Client: The target is the bacterial UPF0102 protein DRP50_02885: MERNTSSKGKKAEDIAVRYLKSKGYKILDRNYRRRFGEIDVIAVRKKILVFIEVKYRKDTKWGYPFEAVDSDKIRKMELTANAYISNHTLRVKGYRFDVISIIGDESITHMRDVYR

The starting binder is this nanobody: QVQLVESGGGLVQAGGSLRLSCAASGFTVSNNAMHWYRQAPGKEREWVAAIIAGGGSTHYADSVKGRFTISRDNAKNTVYLQMNSLKPEDTAVYYCNVAAVNSSGGLKIYWGQGTQVTVSS

Folding the sequences together gives this model.
């Protein structure tokens, strides 16, 4: 119990990054922030650029954290992703948005291409 | 080569309607999120609407919700912005925008040249 409650999001992000690396993703950036939004993890695999939101829940008492796609969240994610693309030279075949849900410290759900 | 060409702008009285078109070439509109932005004189360019790749969910800025509708016609490789109940504050140059992979394999942001919309009171 070395971490306080305010560090739970950081722990979840570390778990997500370890998971992504184990699946062959190269991590390009973390906590990429702009005035209008933030992307938790940016990675690439098989020449697909992936913008990732990491969600944490302590348990599944209320079910899995799938919510109706919030238009404001999508807007912020899209604008922030466009800023990343504009500021980097990227040779990729495409891009997508993923969600990684961490439940407790052990359960990982990786939802691919969630904004389709 | 990726190209976006907007059209359909013009002068319209408040309360009127316009439909903007964004004809795309060099990529497939259904495979990319497509956006509309606008820029009023002396202001920063602001996001207006998006249609997401694949299933095509649509999203709007609060200032245009309920009045504007983004759509696409995959057969014509064209994205539309239907603008209803227009207000003088909607006066701006409207741009379409995409992040797309060009023929050289590079992912870049592309903008059209824009189309002027003027809403008179």
């Amino acid at each position: 119990m070395e971490r306080n409650t305010s560090s739970k999001g950081k722990k979840a992000e570390d778990i997500a990054v370890r998971y992504l690396k184990s699946k062959g993703y190269k991590i390009l950036d973390r906590n990429y922030r702009r005035r209008f939004g933030e992307i938790d993890v940016i990675a690439v695999r098989k020449k697909i650029l992936v913008f990732i939101e990491v969600k944490y829940r302590k348990d599944t008492k209320w079910g899995y954290p799938f919510e109706a796609v919030d238009s404001d969240k999508i807007r912020k994610m899209e604008l922030t992703a466009n800023a990343y693309i504009s500021n980097h030279t990227l040779r990729v075949k495409g891009y997508r948005f993923d969600v990684i849900s961490i439940i407790g410290d052990e359960s990982i759900t990786h939802m691919r291409d969630v904004y389709r | 080569q990726v190209q976006l060409v907007e059209s359909g702008g013009g002068l319209v009285q408040a309360g009127g309607s316009l439909r903007l078109s964004c004809a795309a070439s060099g990529f497939t509109v259904s495979n990319n999120a497509m956006h509309w932005y606008r820029q009023a004189p002396g202001k920063e360019r602001e996001w207006v609407a998006a249609i997401i790749a694949g299933g095509g969910s649509t999203h709007y800025a609060d200032s245009v919700k309920g009045r504007f509708t983004i759509s696409r016609d995959n057969a014509k490789n064209t994205v539309y912005l239907q603008m209803n109940s227009l207000k003088p504050e909607d006066t701006a140059v409207y741009y379409c925008n995409v992040a797309a992979v060009n023929s050289s394999g590079g992912l870049k942001i592309y903008w059209g040249q824009g189309t002027q919309v003027t809403v008179s009171s």

Consultant: The structures and outcomes discussed here are computed predictions, plausible but not confirmed by measurement.

Client: Can you tell me whether Gly54Ser+Gly55Asp, in CDR2, improves or worsens binding?

Consultant: Neither glycine has assignable contacts, since the starting binder cannot be placed reliably on the target. The predicted effect is about neutral. The variant's placement is also uncertain, so the starting sequence remains the template, the design we build on.

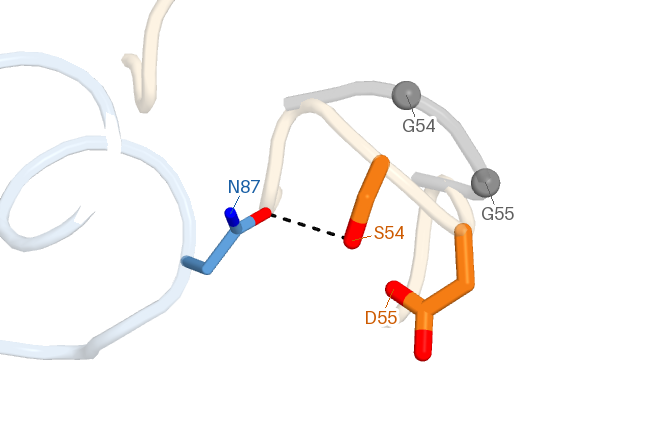
Gly54Ser+Gly55Asp near target Asn87, with the old binder overlaid on the new pose, old side chains in gray, new in orange and target residues in blue. Only one of the repeated predictions is pictured each time, with dashes for its possible hydrogen bonds; the text goes by what most predictions agree on, which may be fewer bonds.

Client: Imagine the template with only Val101Thr+Gly105Ser, at CDR3 positions whose partners are likewise unknown. How would its affinity compare?

Consultant: Predicted affinity is lower. There is still no dependable binding geometry, so contacts cannot explain the drop, and we keep the template.

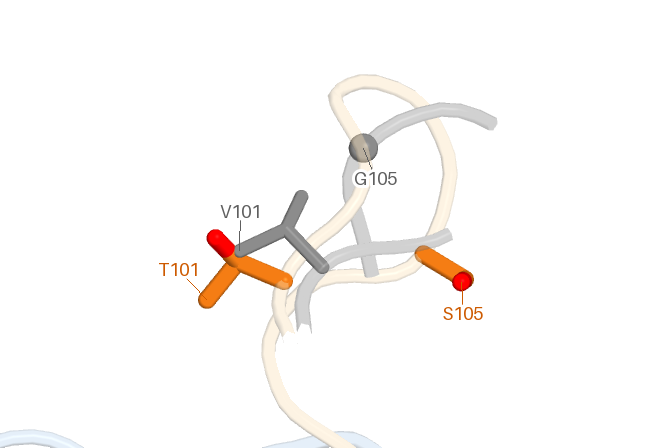
Val101Thr+Gly105Ser, with the old binder overlaid on the new pose and no target residue close enough to show.

Client: Classify Asn31Asp+Ile109Leu as affinity-enhancing, affinity-reducing or neutral.

Consultant: The old residues, in CDR1 and CDR3 respectively, have no defined partners. The pair is predicted to be strongly affinity-enhancing and becomes the template. The binder now settles into place, with Asp31 making a backbone hydrogen bond to target Arg116 and Leu109 resting against Asn82 in a target helix. Leucine branches farther from the backbone than isoleucine and may fit that helix better, while aspartate may suit the arginine's positive charge. Neither mutation can take sole credit.

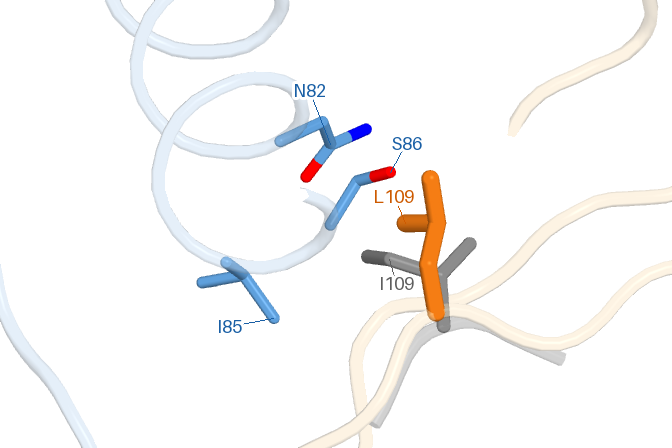
Ile109Leu beside target Asn82, Ile85 and Ser86.

Client: Is Gly106Ala+Leu107His an upgrade?

Consultant: In CDR3, Gly106 grazes target Leu90. Binder Leu107 nestles among target Ile85, Leu90, Val92 and Tyr95, and shares a main-chain hydrogen bond with Leu90. The prediction is a large downgrade, with no reliable placement left. Polar histidine probably suits that hydrophobic patch poorly, though the alanine may contribute.

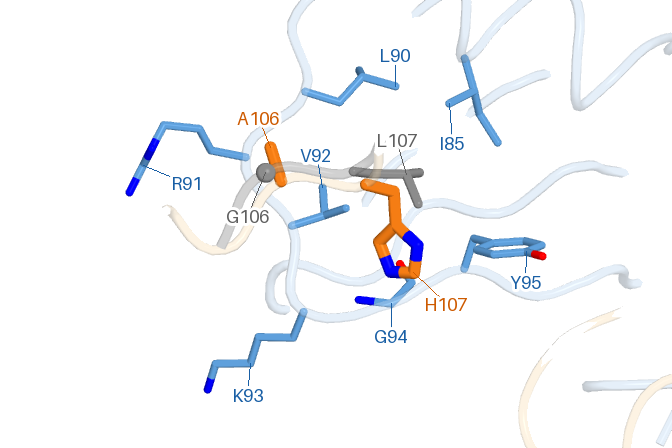
Gly106Ala+Leu107His overlaid on the template's pose, near target Ile85, Leu90, Val92 and Tyr95.

Client: How does Leu107Tyr alone, replacing the leucine in that hydrophobic patch, alter the interaction?

Consultant: The modelled interaction is greatly diminished, and the binding geometry becomes uncertain. A change here is therefore enough to do the damage. Tyrosine's rigid ring may be too large for the space leucine fills.

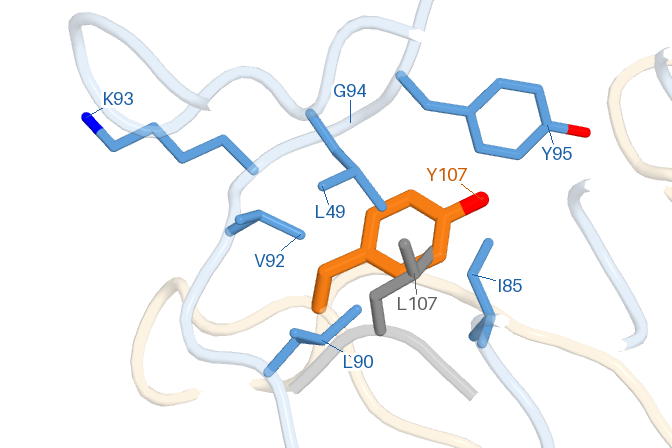
Leu107Tyr among target Leu49, Ile85, Leu90, Val92 and Tyr95.

Client: Does Asn97Asp+Gly105Glu bind less well than the template?

Consultant: In CDR3, Asn97 brushes target Asn82, and Gly105 hydrogen-bonds to target Val92, backbone to backbone. Yes, it is predicted to bind much less well, with no trustworthy contacts. Glycine allows backbone angles that glutamate disfavors, which may matter for that bond, but either new negative charge could also be responsible.

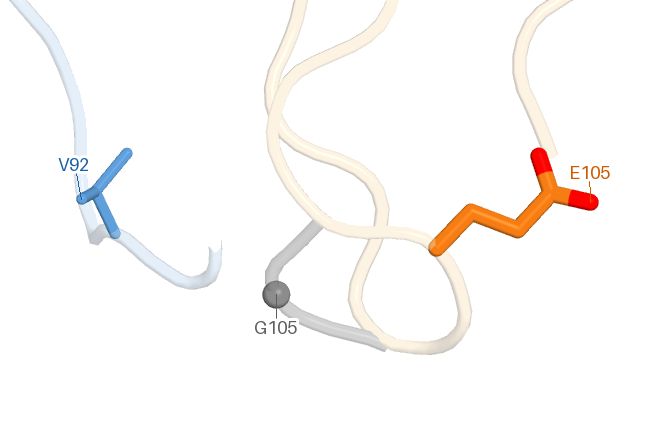
Gly105Glu overlaid on the template's pose, beside target Val92.

Client: Can you tell me whether Ala33Val improves or worsens binding?

Consultant: This CDR1 alanine lightly contacts target Glu78 and Tyr95. Valine worsens predicted binding sharply, and the nanobody loses its defined position. A light contact need not mean spare room: two extra methyl groups may crowd the target or the binder's own loops.

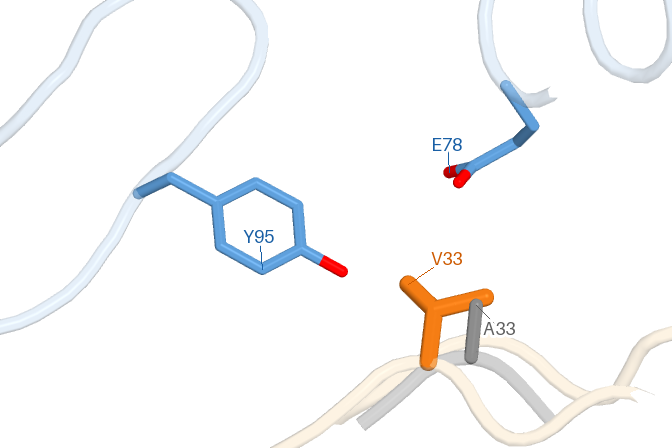
Ala33Val beside target Glu78 and Tyr95.

Client: Imagine Gly105Tyr+Leu107Pro, replacing the residues whose backbones pair with target Val92 and Leu90. How would affinity compare?

Consultant: Expected affinity is far lower than the template's, and no clear complex emerges. Proline lacks a backbone amide hydrogen and constrains the chain, while tyrosine removes glycine's flexibility. Either could disrupt the pairing, and leucine's hydrophobic side chain is gone too.

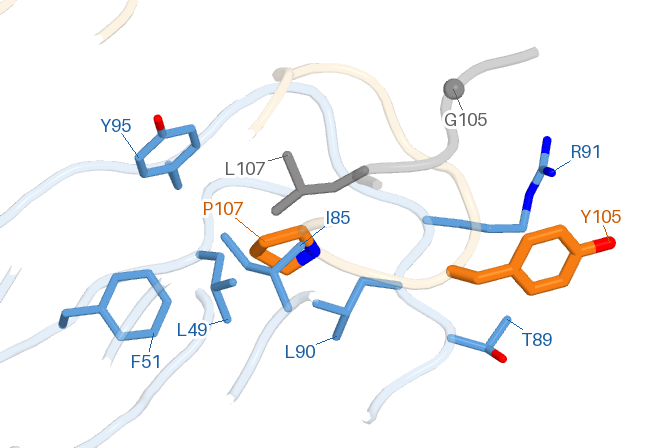
Gly105Tyr+Leu107Pro overlaid on the template's pose, near target Ile85, Leu90, Arg91 and Tyr95.

Client: How would you classify the effect of Gly55Ala+Leu109Tyr on affinity?

Consultant: Gly55 in CDR2 just reaches target Arg116, and binder Leu109 lies against target Asn82. The variant is predicted to be strongly affinity-reducing. Its placement is unresolved; tyrosine may be too bulky against the helix, but its effect cannot be separated from the alanine's.

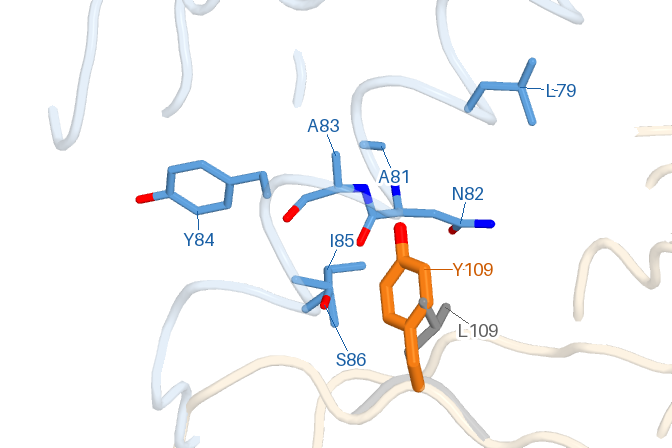
Leu109Tyr overlaid on the template's pose, near target Leu79, Asn82, Ile85 and Ser86.

Client: Is Ala99Asn+Leu107Asp an upgrade?

Consultant: Ala99 in CDR3 sits against target Tyr95 and makes a backbone hydrogen bond to it, while binder Leu107 covers the adjoining hydrophobic patch. No, it is a severe predicted downgrade, without a credible docking geometry. Burying aspartate's charge among nonpolar groups would be costly, and asparagine may not fit where alanine does.

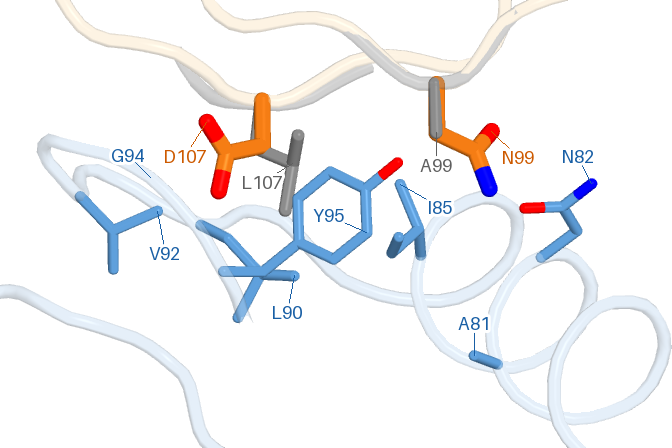
Ala99Asn+Leu107Asp overlaid on the template's pose, near target Asn82, Ile85, Leu90, Val92 and Tyr95.

Client: How does Val101Thr+Leu109Tyr alter the interaction?

Consultant: Binder Val101 skims target Val92, Lys93 and Gly94, and binder Leu109 meets target Asn82. The computed interaction is greatly diminished, leaving the contacts undefined. Both mutations appear in earlier unfavorable pairs, but neither is seen alone, so added polarity at 101 and added bulk at 109 both remain suspects.

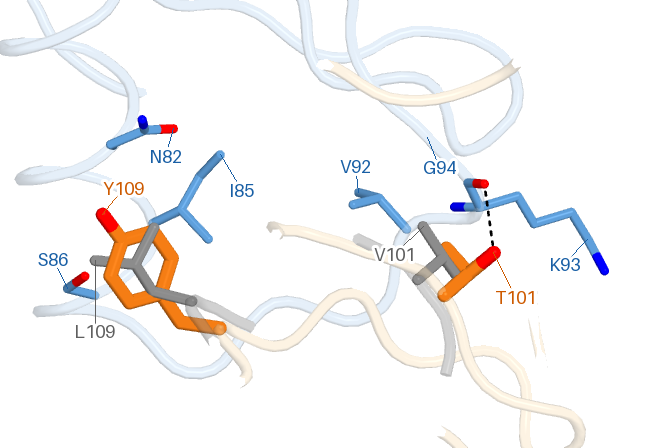
Val101Thr+Leu109Tyr with target Asn82, Ile85, Val92 and Lys93.

Client: Asp31Asn+Leu107Ala changes the residue bonded to target Arg116 and the leucine on the hydrophobic patch. Does it bind less well than the template?

Consultant: Yes, far less well in the prediction, which no longer settles on a binding mode. Alanine is probably too short to fill the patch, although reverting position 31 may also cost something.

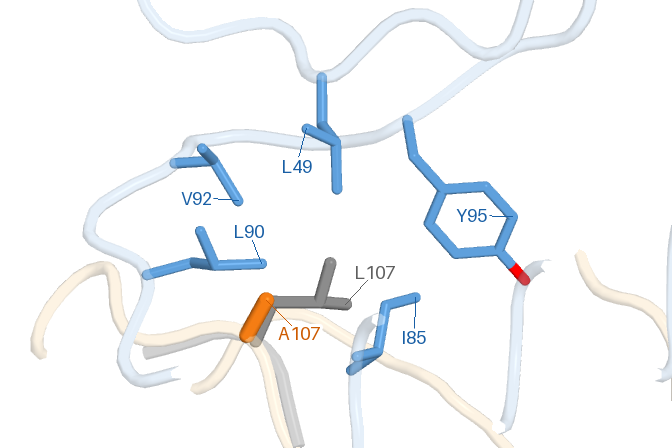
Leu107Ala among target Leu49, Ile85, Leu90, Val92 and Tyr95.

Client: Can you tell me whether Ser104Gly+Gly106Ile improves or worsens binding?

Consultant: In CDR3, Ser104 makes a backbone hydrogen bond to target Arg91, and Gly106 has only a glancing contact with target Leu90. The pair improves predicted binding and joins the template. Ile106 now lies against Arg91, while Gly104 only brushes it, and binder Ala99 loses its hydrogen bond to target Tyr95. Arginine's hydrocarbon stem can support nonpolar packing, which may outweigh the lost bonds, though glycine could also help by easing the turn.

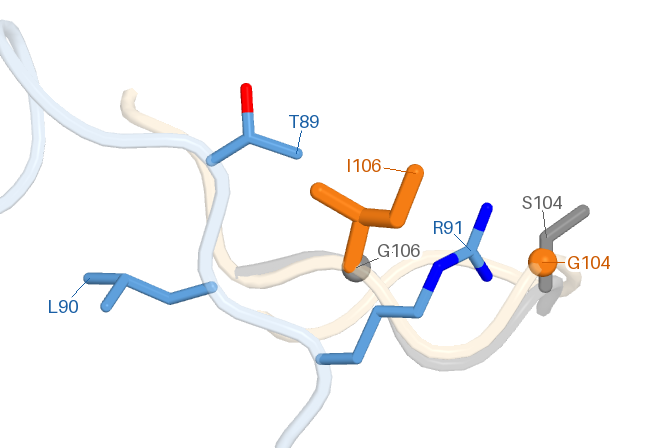
Ser104Gly+Gly106Ile beside target Thr89, Leu90 and Arg91.

Client: Imagine this new template with only Gly54Gln+Val101Phe added. How would its affinity compare?

Consultant: Binder Gly54 grazes target Arg116, and binder Val101 now rests on target Lys93. Predicted affinity is much lower, and the variant cannot be positioned with confidence. Phenylalanine may overfill the space by Lys93, or glutamine may strain CDR2.

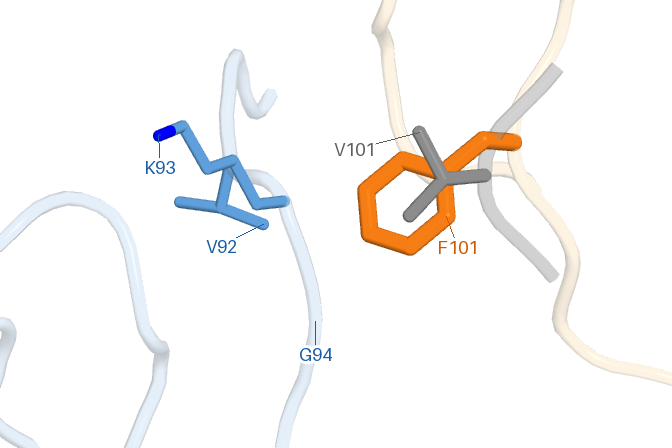
Val101Phe beside target Val92, Lys93 and Gly94.

Client: Classify Leu109Phe by its effect on affinity.

Consultant: In this template, Leu109 fits against both Asn82 and Ile85 of the target. The mutation is computed to be strongly affinity-reducing, and the defined interface disappears. Since phenylalanine is also hydrophobic, size or shape is the likely problem, consistent with both variants carrying tyrosine here.

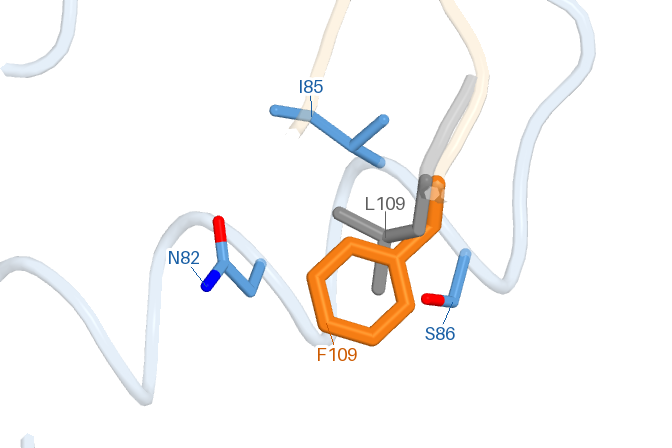
Leu109Phe beside target Asn82, Ile85 and Ser86.

Client: Is Gly55Ser, at the CDR2 glycine that just reaches target Arg116, an upgrade?

Consultant: Yes, it is a predicted upgrade and becomes the template. Ser55 still makes only marginal contact with Arg116, so the contacts do not explain the gain. Serine might steady the loop, but that is conjecture.

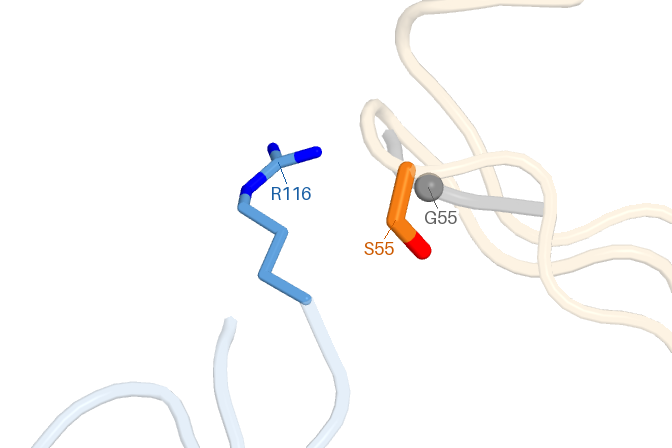
Gly55Ser beside target Arg116.

Client: How does Ile106Thr, replacing the isoleucine lying against target Arg91, alter the interaction?

Consultant: It leaves the predicted strength about unaltered, so the template keeps isoleucine. Thr106 hydrogen-bonds to Arg91, and binder Asn97 gains a hydrogen bond to target Asn82. These polar contacts seem to compensate for the lost packing without surpassing it.

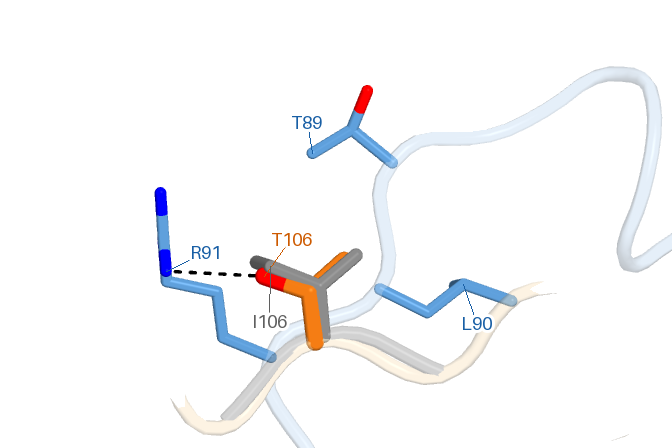
Ile106Thr beside target Thr89, Leu90 and Arg91.

Client: Ala33Val+Leu107Thr replaces the alanine near target Glu78 and Tyr95 and the leucine on the hydrophobic patch. Does it bind less well?

Consultant: Yes, it is expected to bind far less well, and its orientation is uncertain. Ala33Val alone is damaging in an earlier template, so the threonine's share is unclear, though a shorter, more polar residue probably covers the patch poorly.

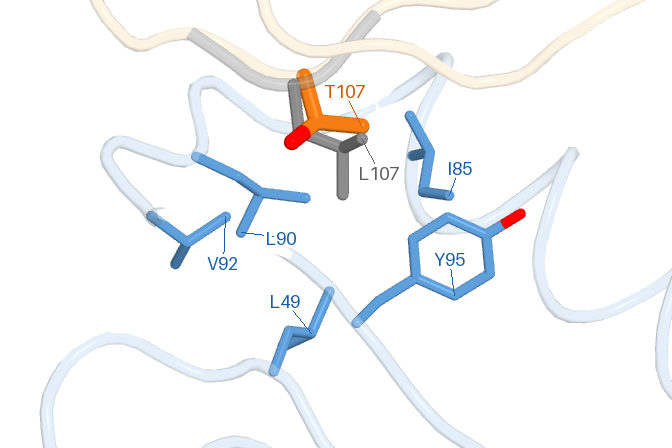
Leu107Thr overlaid on the template's pose, among target Leu49, Ile85, Leu90, Val92 and Tyr95.

Client: Can you tell me whether Leu107Ile improves or worsens binding?

Consultant: Leu107 still contacts target Ile85, Leu90, Val92 and Tyr95, with its main chain bonded to Leu90. Isoleucine worsens predicted binding, so leucine stays. The same partners and hydrogen bond persist, so the contacts alone do not explain the loss; branching closer to the backbone may give a less snug fit.

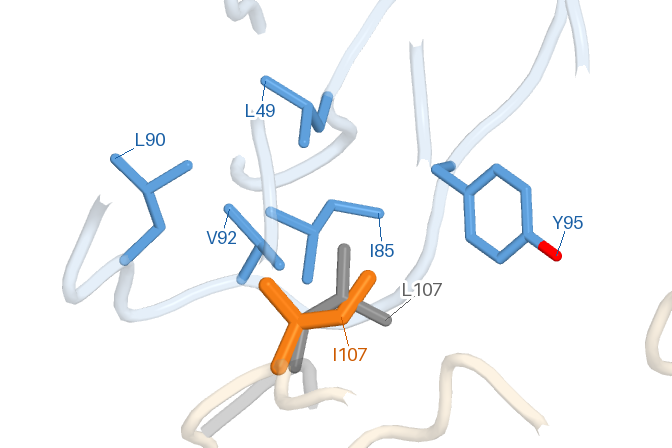
Leu107Ile among target Leu49, Ile85, Leu90, Val92 and Tyr95.

Client: Which design is best overall?

Consultant: The template carrying Asn31Asp+Gly55Ser+Ser104Gly+Gly106Ile+Ile109Leu is predicted to bind far better than the start, with a confidently modelled interface. Its sequence is: QVQLVESGGGLVQAGGSLRLSCAASGFTVSDNAMHWYRQAPGKEREWVAAIIAGSGSTHYADSVKGRFTISRDNAKNTVYLQMNSLKPEDTAVYYCNVAAVNSGGILKLYWGQGTQVTVSS

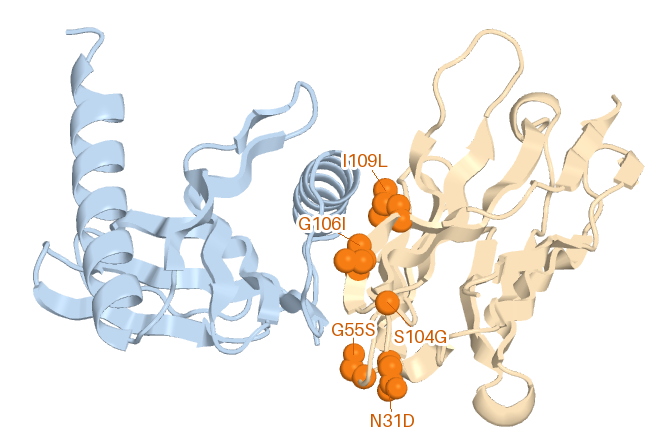
The whole final complex, with the target in pale blue, the binder in pale orange and side chains that differ from the start as orange spheres.

Client: What does this target want from a binder?

Consultant: The predictions favor a CDR3 that follows the target loop from Leu90 to Lys93, with binder Gly105 and Leu107 pairing backbones with target Val92 and Leu90. They prefer leucine at 107 for the hydrophobic patch, and leucine at 109 against target Asn82 and Ile85. Target Arg91 accepts isoleucine or threonine at binder position 106, and in the final model also takes a backbone hydrogen bond from binder Gly104. The binder's compact Ala99 and Val101 meet target Tyr95 and Lys93. Serine is preferred to glycine at 55, while Asp31 is retained without separate evidence of its value.

Further modelled contacts, untested by mutation, set binder His35, Tyr37, Trp47 and Ile52 against target Glu78, Leu79, Arg75 and Tyr115, respectively. Binder His59 hydrogen-bonds to target Ser71 and leans on Ile74, and framework Glu44 forms a salt bridge with target Arg35.

The predictions argue against replacing the binder's Leu107, even with isoleucine, placing an aromatic ring at 109, or enlarging Ala33 to valine. Replacing its Ala99, Val101 or Gly105 also looks risky, though that evidence comes only from paired mutations.